Student: What is the target, and where does the binder sit on it?

Tutor: It is a DUF1971 domain-containing protein from Fusobacterium, possibly just one domain of it. The site is made mostly of strands and loops, and mixes acidic side chains with nonpolar ones. All structures and binding outcomes here are computed predictions, not experimental measurements.

Student: The target sequence is: MFQSEQLPVNLKKIGETPIMSEKDILKEIVESHTSPKGKYGYLVIIEGTADFVWEDEPDKIYTADKHHPIVIFPERKHHVIITGPVKLKVEFYSDNIEFLSPDIEASASEVTAEKIKEKIDKGEA

The starting binder, a nanobody, is: EVQLVESGGGLVQPGGSLRLSCAASGVTFSNNYMGWFRQAPGKGREFVATHNRYEILDRTNYADSVKGRFTISRDNAGNSVYLQMNSLRAEDTAVYYCLFRYRDESRGGKTYQYWGQGTQVTVSS

The two are predicted to dock like this:
């Protein structure tokens, strides 16, 4: 019913979606997809509920609510089920090992987004 | 009392087509999650295709192994779901189960889930 997982303590938050409702939630968030290697999602419910399913464990559909977020493991295919009014967001976390470079700690600086984008464009991220 | 009636399974040659039907009776919720899961001998149940309806918003999800070959659809009342299965392959041989899941606001927002008894699909030359 509820997920019992916790985010690993060594992860850093690297981004998040805006808060979305059942009427404007992006298809990329609710439809079947996977997170890339080393990148965790964290489904956070602000109001209401949503359901979550691992496509390799279809017998176990989890409910997410204000007190029960969902830890989304990297590389595991899933989708979100909208069954009622909800406000939610997805936070993204990484241990930085997949994005590590000599400049990764500089990504916490005021030019962080530009450094990360440059590395992605070079195929290093 | 909710009941799911699955039909449309059978024996078909590779490259053939089948259409599965699932009707949920004893319930009138238009906001729901319905779809198809399958189980081959000696394997766990796997996700095939689902349709999540909330108000006027419909969301579909497909397993990668069936994208482009299978199409999930739903009747206007929203309590029946169909799976059009084209270009069938031997690896599609399985028992196909219908799932129906909904949230009952009149019962404190509790979620209810029902499985059909399954319909056999056999793809063999």
């Amino acid at each position: 019913m509820f997920q019992s997982e916790q985010l690993p303590v060594n992860l850093k938050k690297i981004g998040e979606t805006p808060i979305m409702s059942e009427k404007d939630i992006l298809k990329e968030i609710v439809e079947s997809h996977t997170s890339p290697k080393g990148k965790y999602g964290y489904l956070v419910i602000i109001e209401g509920t949503a359901d979550f399913v691992w496509e390799d464990e279809p017998d176990k559909i989890y409910t997410a609510d204000k007190h029960h977020p969902i830890v989304i493991f990297p590389e595991r295919k899933h989708h979100v089920i909208i069954t009622g009014p909800v406000k939610l967001k997805v936070e993204f976390y990484s241990d930085n090992i997949e994005f590590l470079s000599p400049d990764i700690e500089a990504s916490a600086s005021e030019v962080t987004a530009e450094k990360i984008k440059e590395k992605i464009d070079k195929g290093e991220a | 009392e909710v009941q799911l009636v699955e039909s449309g399974g059978g024996l078909v040659q590779p490259g053939g087509s089948l259409r599965l039907s699932c009707a949920a009776s004893g319930v009138t919720f238009s906001n729901n999650y319905m779809g198809w899961f399958r189980q081959a001998p000696g394997k766990g149940r796997e996700f095939v295709a689902t349709h999540n309806r909330y108000e006027i918003l419909d969301r579909t999800n497909y397993a990668d192994s069936v994208k482009g070959r299978f199409t999930i659809s739903r009747d206007n009342a929203g309590n029946s779901v169909y799976l059009q299965m084209n270009s069938l392959r031997a690896e599609d041989t399985a028992v196909y189960y219908c799932l129906f899941r909904y949230r009952d606001e009149s019962r404190g927002g509790k979620t209810y889930q029902y499985w059909g008894q399954g319909t056999q699909v056999t793809v063999s030359s």

Numbering runs sequentially along each chain, with no antibody scheme. What happens with Y33M in CDR1 and N52L in CDR2 together?

Tutor: The pair is predicted to impair binding severely. In the parent sequence, binder Tyr33 hydrogen-bonds to target His79 and lies against His79 and Ile81, while binder Asn52 touches Ile81 and Ile82 and hydrogen-bonds to the Ile82 backbone. Neither new side chain can make those bonds, and the design has no reliable placement. We cannot divide the blame between the mutations.

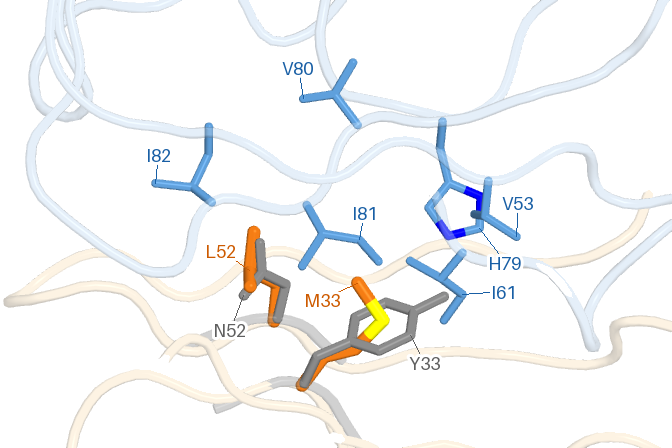
Y33M and N52L overlaid on the parent pose near target His79, Ile81 and Ile82, with old side chains gray, new ones orange and target residues blue. Only one of the repeated predictions is pictured each time, with dashes for its possible hydrogen bonds; the text goes by what most predictions agree on, which may be fewer bonds.

Student: What about K110S in CDR3?

Tutor: This mutation is computed to be favorable, and the design becomes the parent sequence. Neither lysine nor serine keeps a lasting contact with the target, so the interface does not explain the gain.

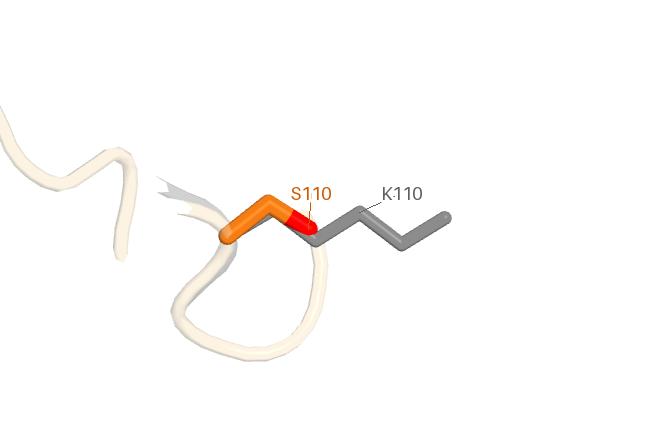
K110S, with no target residue near enough to draw.

Student: How does Y33H fare in CDR1?

Tutor: It is computed to be strongly unfavorable, and the binder cannot be placed with confidence. Histidine keeps a ring but is shorter than tyrosine, so it probably cannot both reach target His79 for the hydrogen bond and cover Ile81.

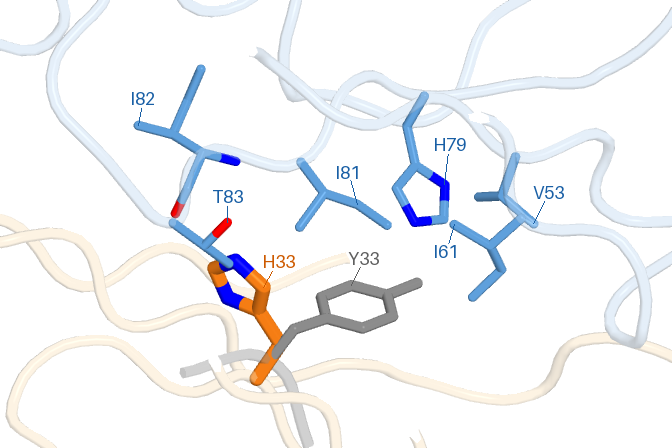
Y33H overlaid on the parent pose near target His79 and Ile81.

Student: And R101E in CDR3?

Tutor: The reversal of charge is predicted to impair binding greatly. Binder Arg101 forms a salt bridge with target Asp51 and rests against Ile61. Glutamate would bring a negative charge up to that aspartate, which may be why no dependable pose emerges.

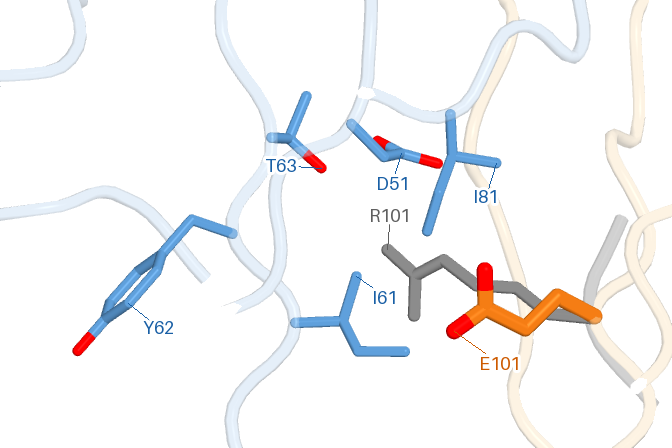
R101E overlaid on the parent pose near target Asp51 and Ile61.

Student: What does R103S do in the same loop?

Tutor: It is computed to be highly unfavorable. Binder Arg103 lies against target Thr49 and hydrogen-bonds to it. Serine can also form hydrogen bonds, but is probably too short to span the gap, and the binder's placement becomes uncertain.

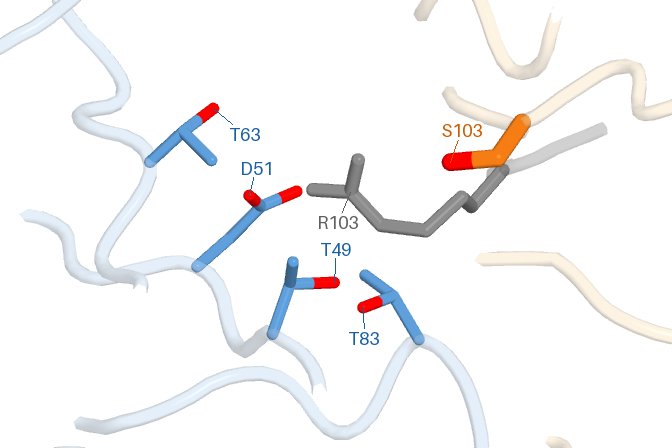
R103S near target Thr49 and Asp51.

Student: How about Y54K in CDR2?

Tutor: Lysine here is predicted to impair binding sharply, leaving no convincing pose. Binder Tyr54 rests on target Glu22 and the loop running from Ile82 through Thr83 and Gly84 to Pro85. A flat ring presumably covers that surface better than a flexible, charged chain does, even with a glutamate nearby.

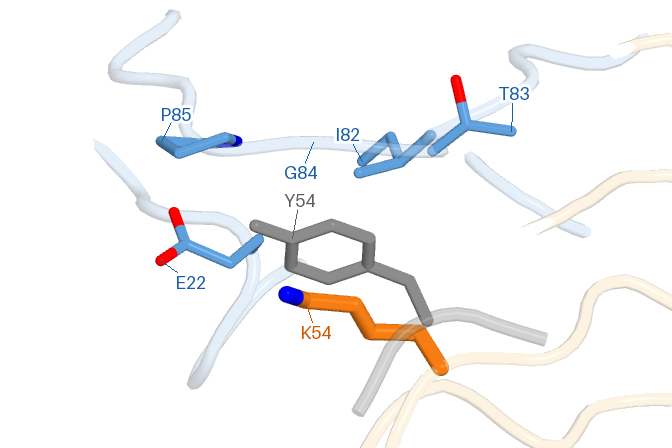
Y54K near target Glu22 and the Ile82 to Pro85 loop.

Student: What comes of R59E, also in CDR2?

Tutor: This mutation is computed to be very unfavorable. In the parent sequence, binder Arg59 leans on target Val30 and Glu31 and forms a salt bridge with the latter. Glutamate likely turns that attraction into repulsion, and no trustworthy pose remains.

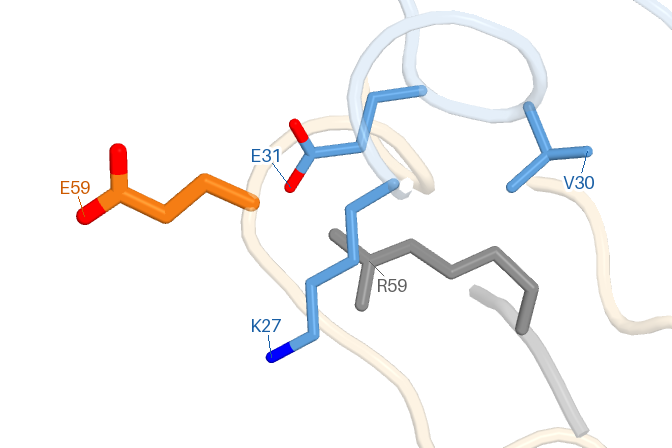
R59E overlaid on the parent pose near target Val30 and Glu31.

Student: Back in CDR3, what about R101T?

Tutor: It is predicted to impair binding, though less than glutamate does. Threonine still touches target Ile61, but the salt bridge to Asp51 is gone. Binder Thr111 picks up a hydrogen bond to Asp51 and binder Trp115 meets target Asp59, apparently without making up the loss. Both replacements suggest that the positive charge at 101 matters.

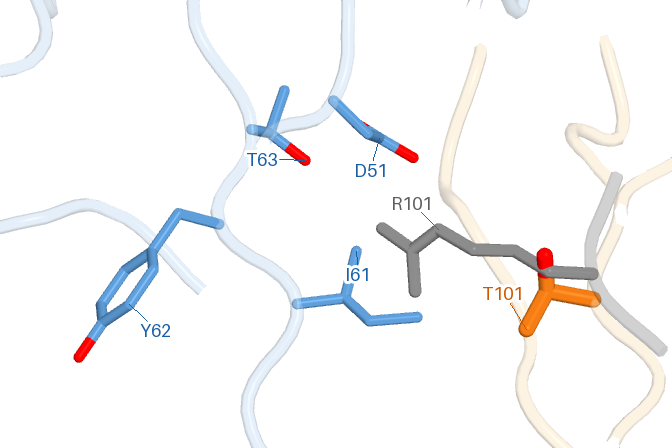
R101T near target Asp51 and Ile61.

Student: What happens with N52T in CDR2?

Tutor: Threonine is predicted to improve binding, so it joins Ser110 in the parent sequence. It only grazes target Ile82 and Thr83, whereas asparagine sat against Ile81 and Ile82 and bonded to the Ile82 backbone. Binder Arg45 also loses its salt bridge to target Asp59, and binder Tyr54 its contact with Ile82. These losses do not account for the gain, but they suggest that asparagine's hydrogen bond is dispensable.

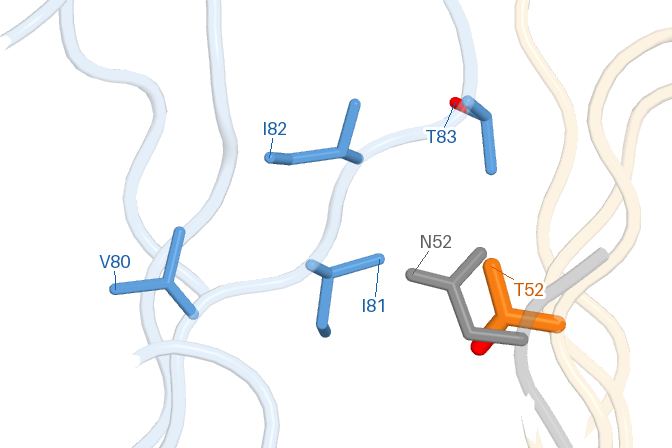
N52T near target Ile81, Ile82 and Thr83.

Student: And E55G with I56T, both in CDR2?

Tutor: Together they are computed to be strongly unfavorable. Neither original side chain has a stable target contact. Glycine adds none, and Thr56 just brushes target Asp59. The binder shifts, however, losing the hydrogen bond from its Arg59 to the target Glu22 backbone and the contact of its Trp115 with target Pro58. A changed loop shape is possible, but this pair alone cannot tell us which mutation is responsible.

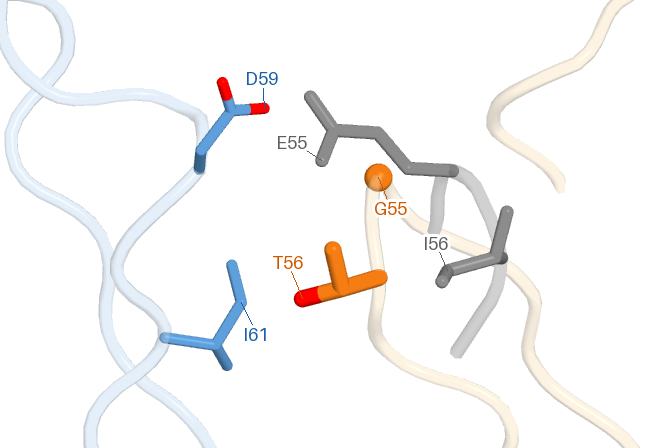
E55G and I56T near target Asp59 and Ile61, with the old binder overlaid on the new pose.

Student: What does Y33K do in CDR1?

Tutor: It is predicted to impair binding severely, with no well-defined pose. Lysine is long and can donate hydrogen bonds, but it lacks the rigid ring that probably lets tyrosine lie on target Ile81 while presenting a hydroxyl to His79.

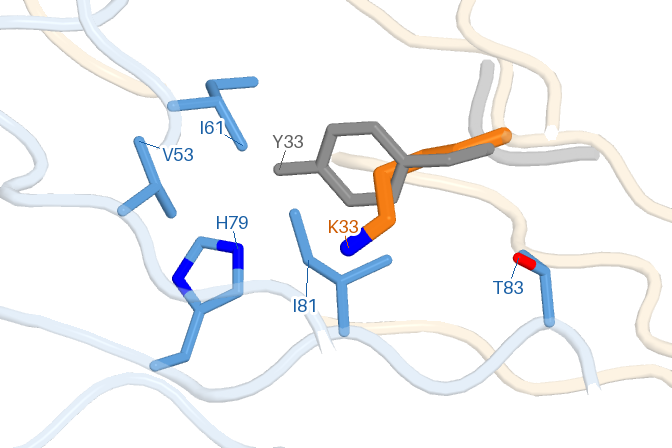
Y33K overlaid on the parent pose near target His79 and Ile81.

Student: How does R103D fare in CDR3?

Tutor: Aspartate is computed to be highly unfavorable. In the current parent sequence, binder Arg103 has a salt bridge to target Asp51 as well as its hydrogen bond to Thr49. Aspartate is short, like serine, and adds a charge likely to repel Asp51. Again the binder has no reliable placement.

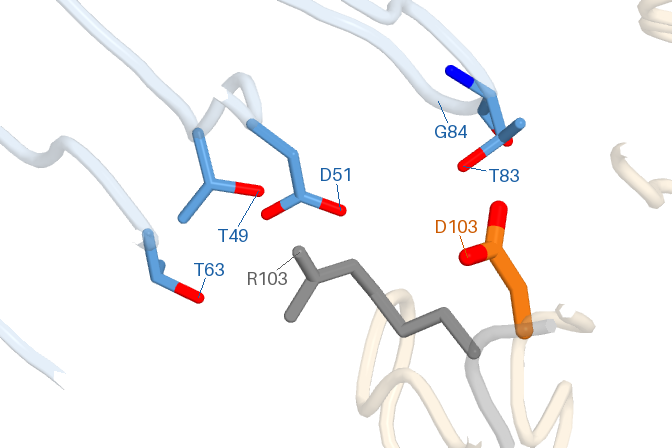
R103D overlaid on the parent pose near target Thr49 and Asp51.

Student: What about E55G by itself?

Tutor: Alone, it is predicted to impair binding greatly, so I56T is not needed for a large loss. Neither residue at binder position 55 holds on to the target, yet the bond from binder Arg59 to the target Glu22 backbone disappears again. Glycine may loosen CDR2 and disturb its neighbors.

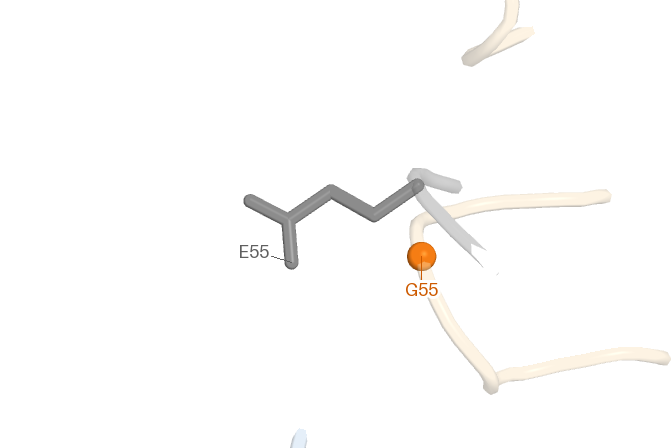
E55G, with no target residue near enough to draw.

Student: And E55G combined with R107S in CDR3?

Tutor: The combination is computed to be unfavorable, though less so than E55G alone. Neither position makes a persistent target contact before or after. Binder Arg45 regains its salt bridge to target Asp59, while binder Asn61 comes against target His79 and loses a hydrogen bond to the Val30 backbone. R107S seems to soften the cost of glycine for unclear reasons, but its effect without glycine is unknown.

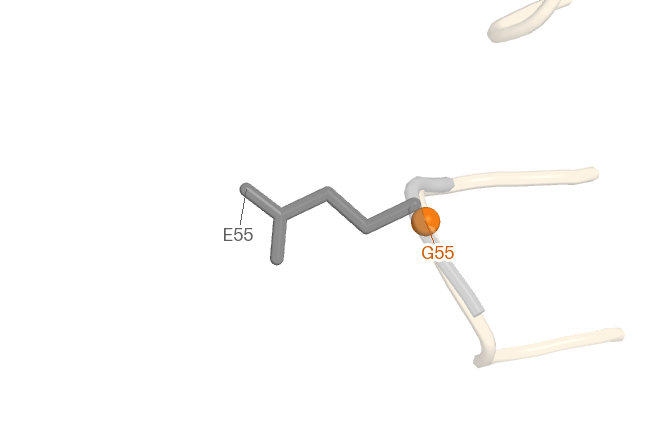
E55G in the design that also carries R107S, with no target residue near enough to draw.

Student: What comes of T50V in CDR2?

Tutor: Valine is predicted to impair binding sharply, and the pose becomes unreliable. Binder Thr50 only skims target His79, so that contact explains little. The two side chains are similar in shape, which suggests that threonine's hydroxyl matters, perhaps for the binder's own local structure.

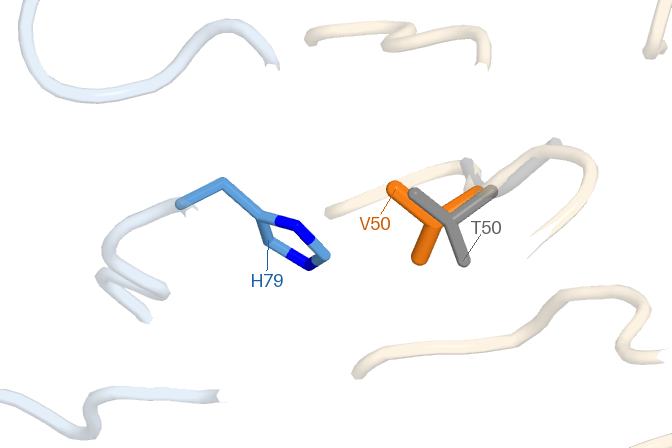
T50V near target His79.

Student: How about Y33R in CDR1 with Y54M in CDR2?

Tutor: This pair is computed to be very unfavorable and yields no credible pose. It removes both the ring that meets target His79 and Ile81 and the ring lying on Glu22 and Thr83 to Pro85. The result fits the earlier losses at both positions, without isolating either mutation.

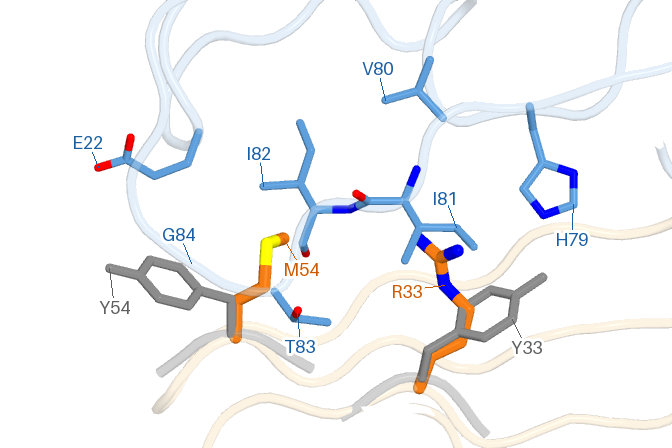
Y33R and Y54M overlaid on the parent pose near target Glu22, His79, Ile81 and Thr83.

Student: What happens with Y54F and I56S in CDR2?

Tutor: They are predicted to improve binding, and both enter the parent sequence. Binder Phe54 keeps tyrosine's contacts with target Glu22, Thr83, Gly84 and Pro85, so the hydroxyl appears unnecessary. Position 56 has no regular contact as isoleucine or serine, while binder Leu57 now reaches target Glu22. Neither mutation can be credited separately.

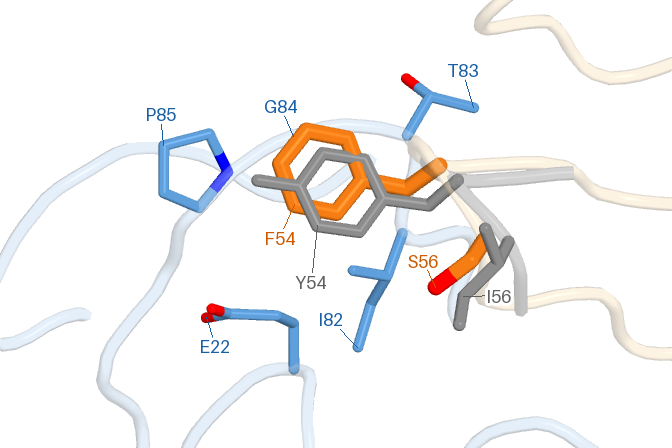
Y54F and I56S near target Glu22, Thr83, Gly84 and Pro85.

Student: And Q113L in CDR3?

Tutor: Leucine is computed to be unfavorable. Binder Gln113 hydrogen-bonds to the backbone of target Pro58 and rests on Ile61. Leucine cannot make that bond and lies against acidic Asp59 instead, probably a poor match for a nonpolar side chain. Binder Asn61 also trades its hydrogen bond to target His79 for simple contact.

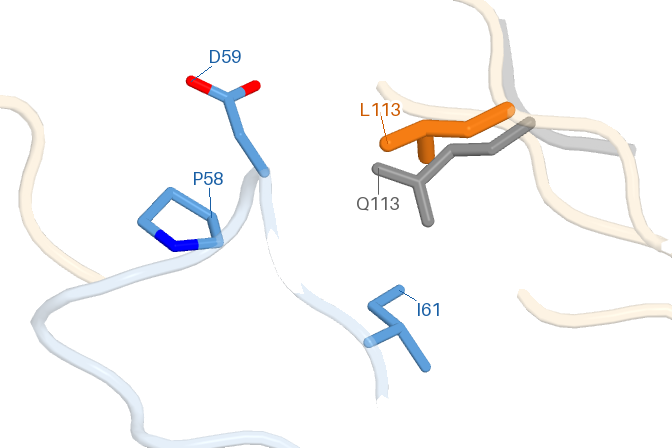
Q113L near target Pro58, Asp59 and Ile61.

Student: Which design is best overall?

Tutor: The one carrying N52T, Y54F, I56S and K110S. It is predicted to bind far better than the starting nanobody, with a confidently modelled interface.

Its sequence is: EVQLVESGGGLVQPGGSLRLSCAASGVTFSNNYMGWFRQAPGKGREFVATHTRFESLDRTNYADSVKGRFTISRDNAGNSVYLQMNSLRAEDTAVYYCLFRYRDESRGGSTYQYWGQGTQVTVSS

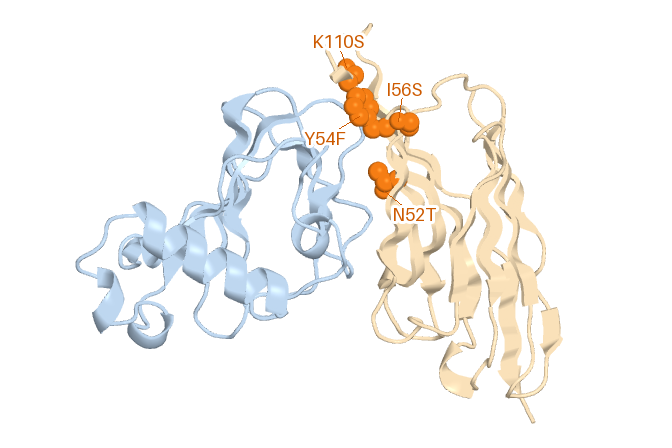
The whole final complex, with the target pale blue, the binder pale orange and side chains that differ from the start as orange spheres.

Student: What does this target want from a binder?

Tutor: The predictions favor arginines at binder positions 101 and 103, facing target Asp51 and Thr49, and at 59, beside target Glu22 and Val30. They favor tyrosine at 33 for target His79 and Ile81, an aromatic ring at 54 over the Thr83 to Pro85 loop, and glutamine at 113 to bond with the Pro58 backbone. Framework residues contribute too, though no mutation probes them: binder Phe37, Arg45 and Trp115 gather on target Pro58, while binder Phe47 and Asn61 meet target Ser32 and His79.

Around those anchors, the predictions favor threonine at binder positions 50 and 52 and serine at 110, and accept serine at 56 alongside Phe54. They argue against acidic or short replacements for the arginines at 59, 101 and 103, flexible chains in place of the rings at 33 and 54, histidine at 33, leucine at 113, and glycine at 55, even though that position makes no lasting contact with the target.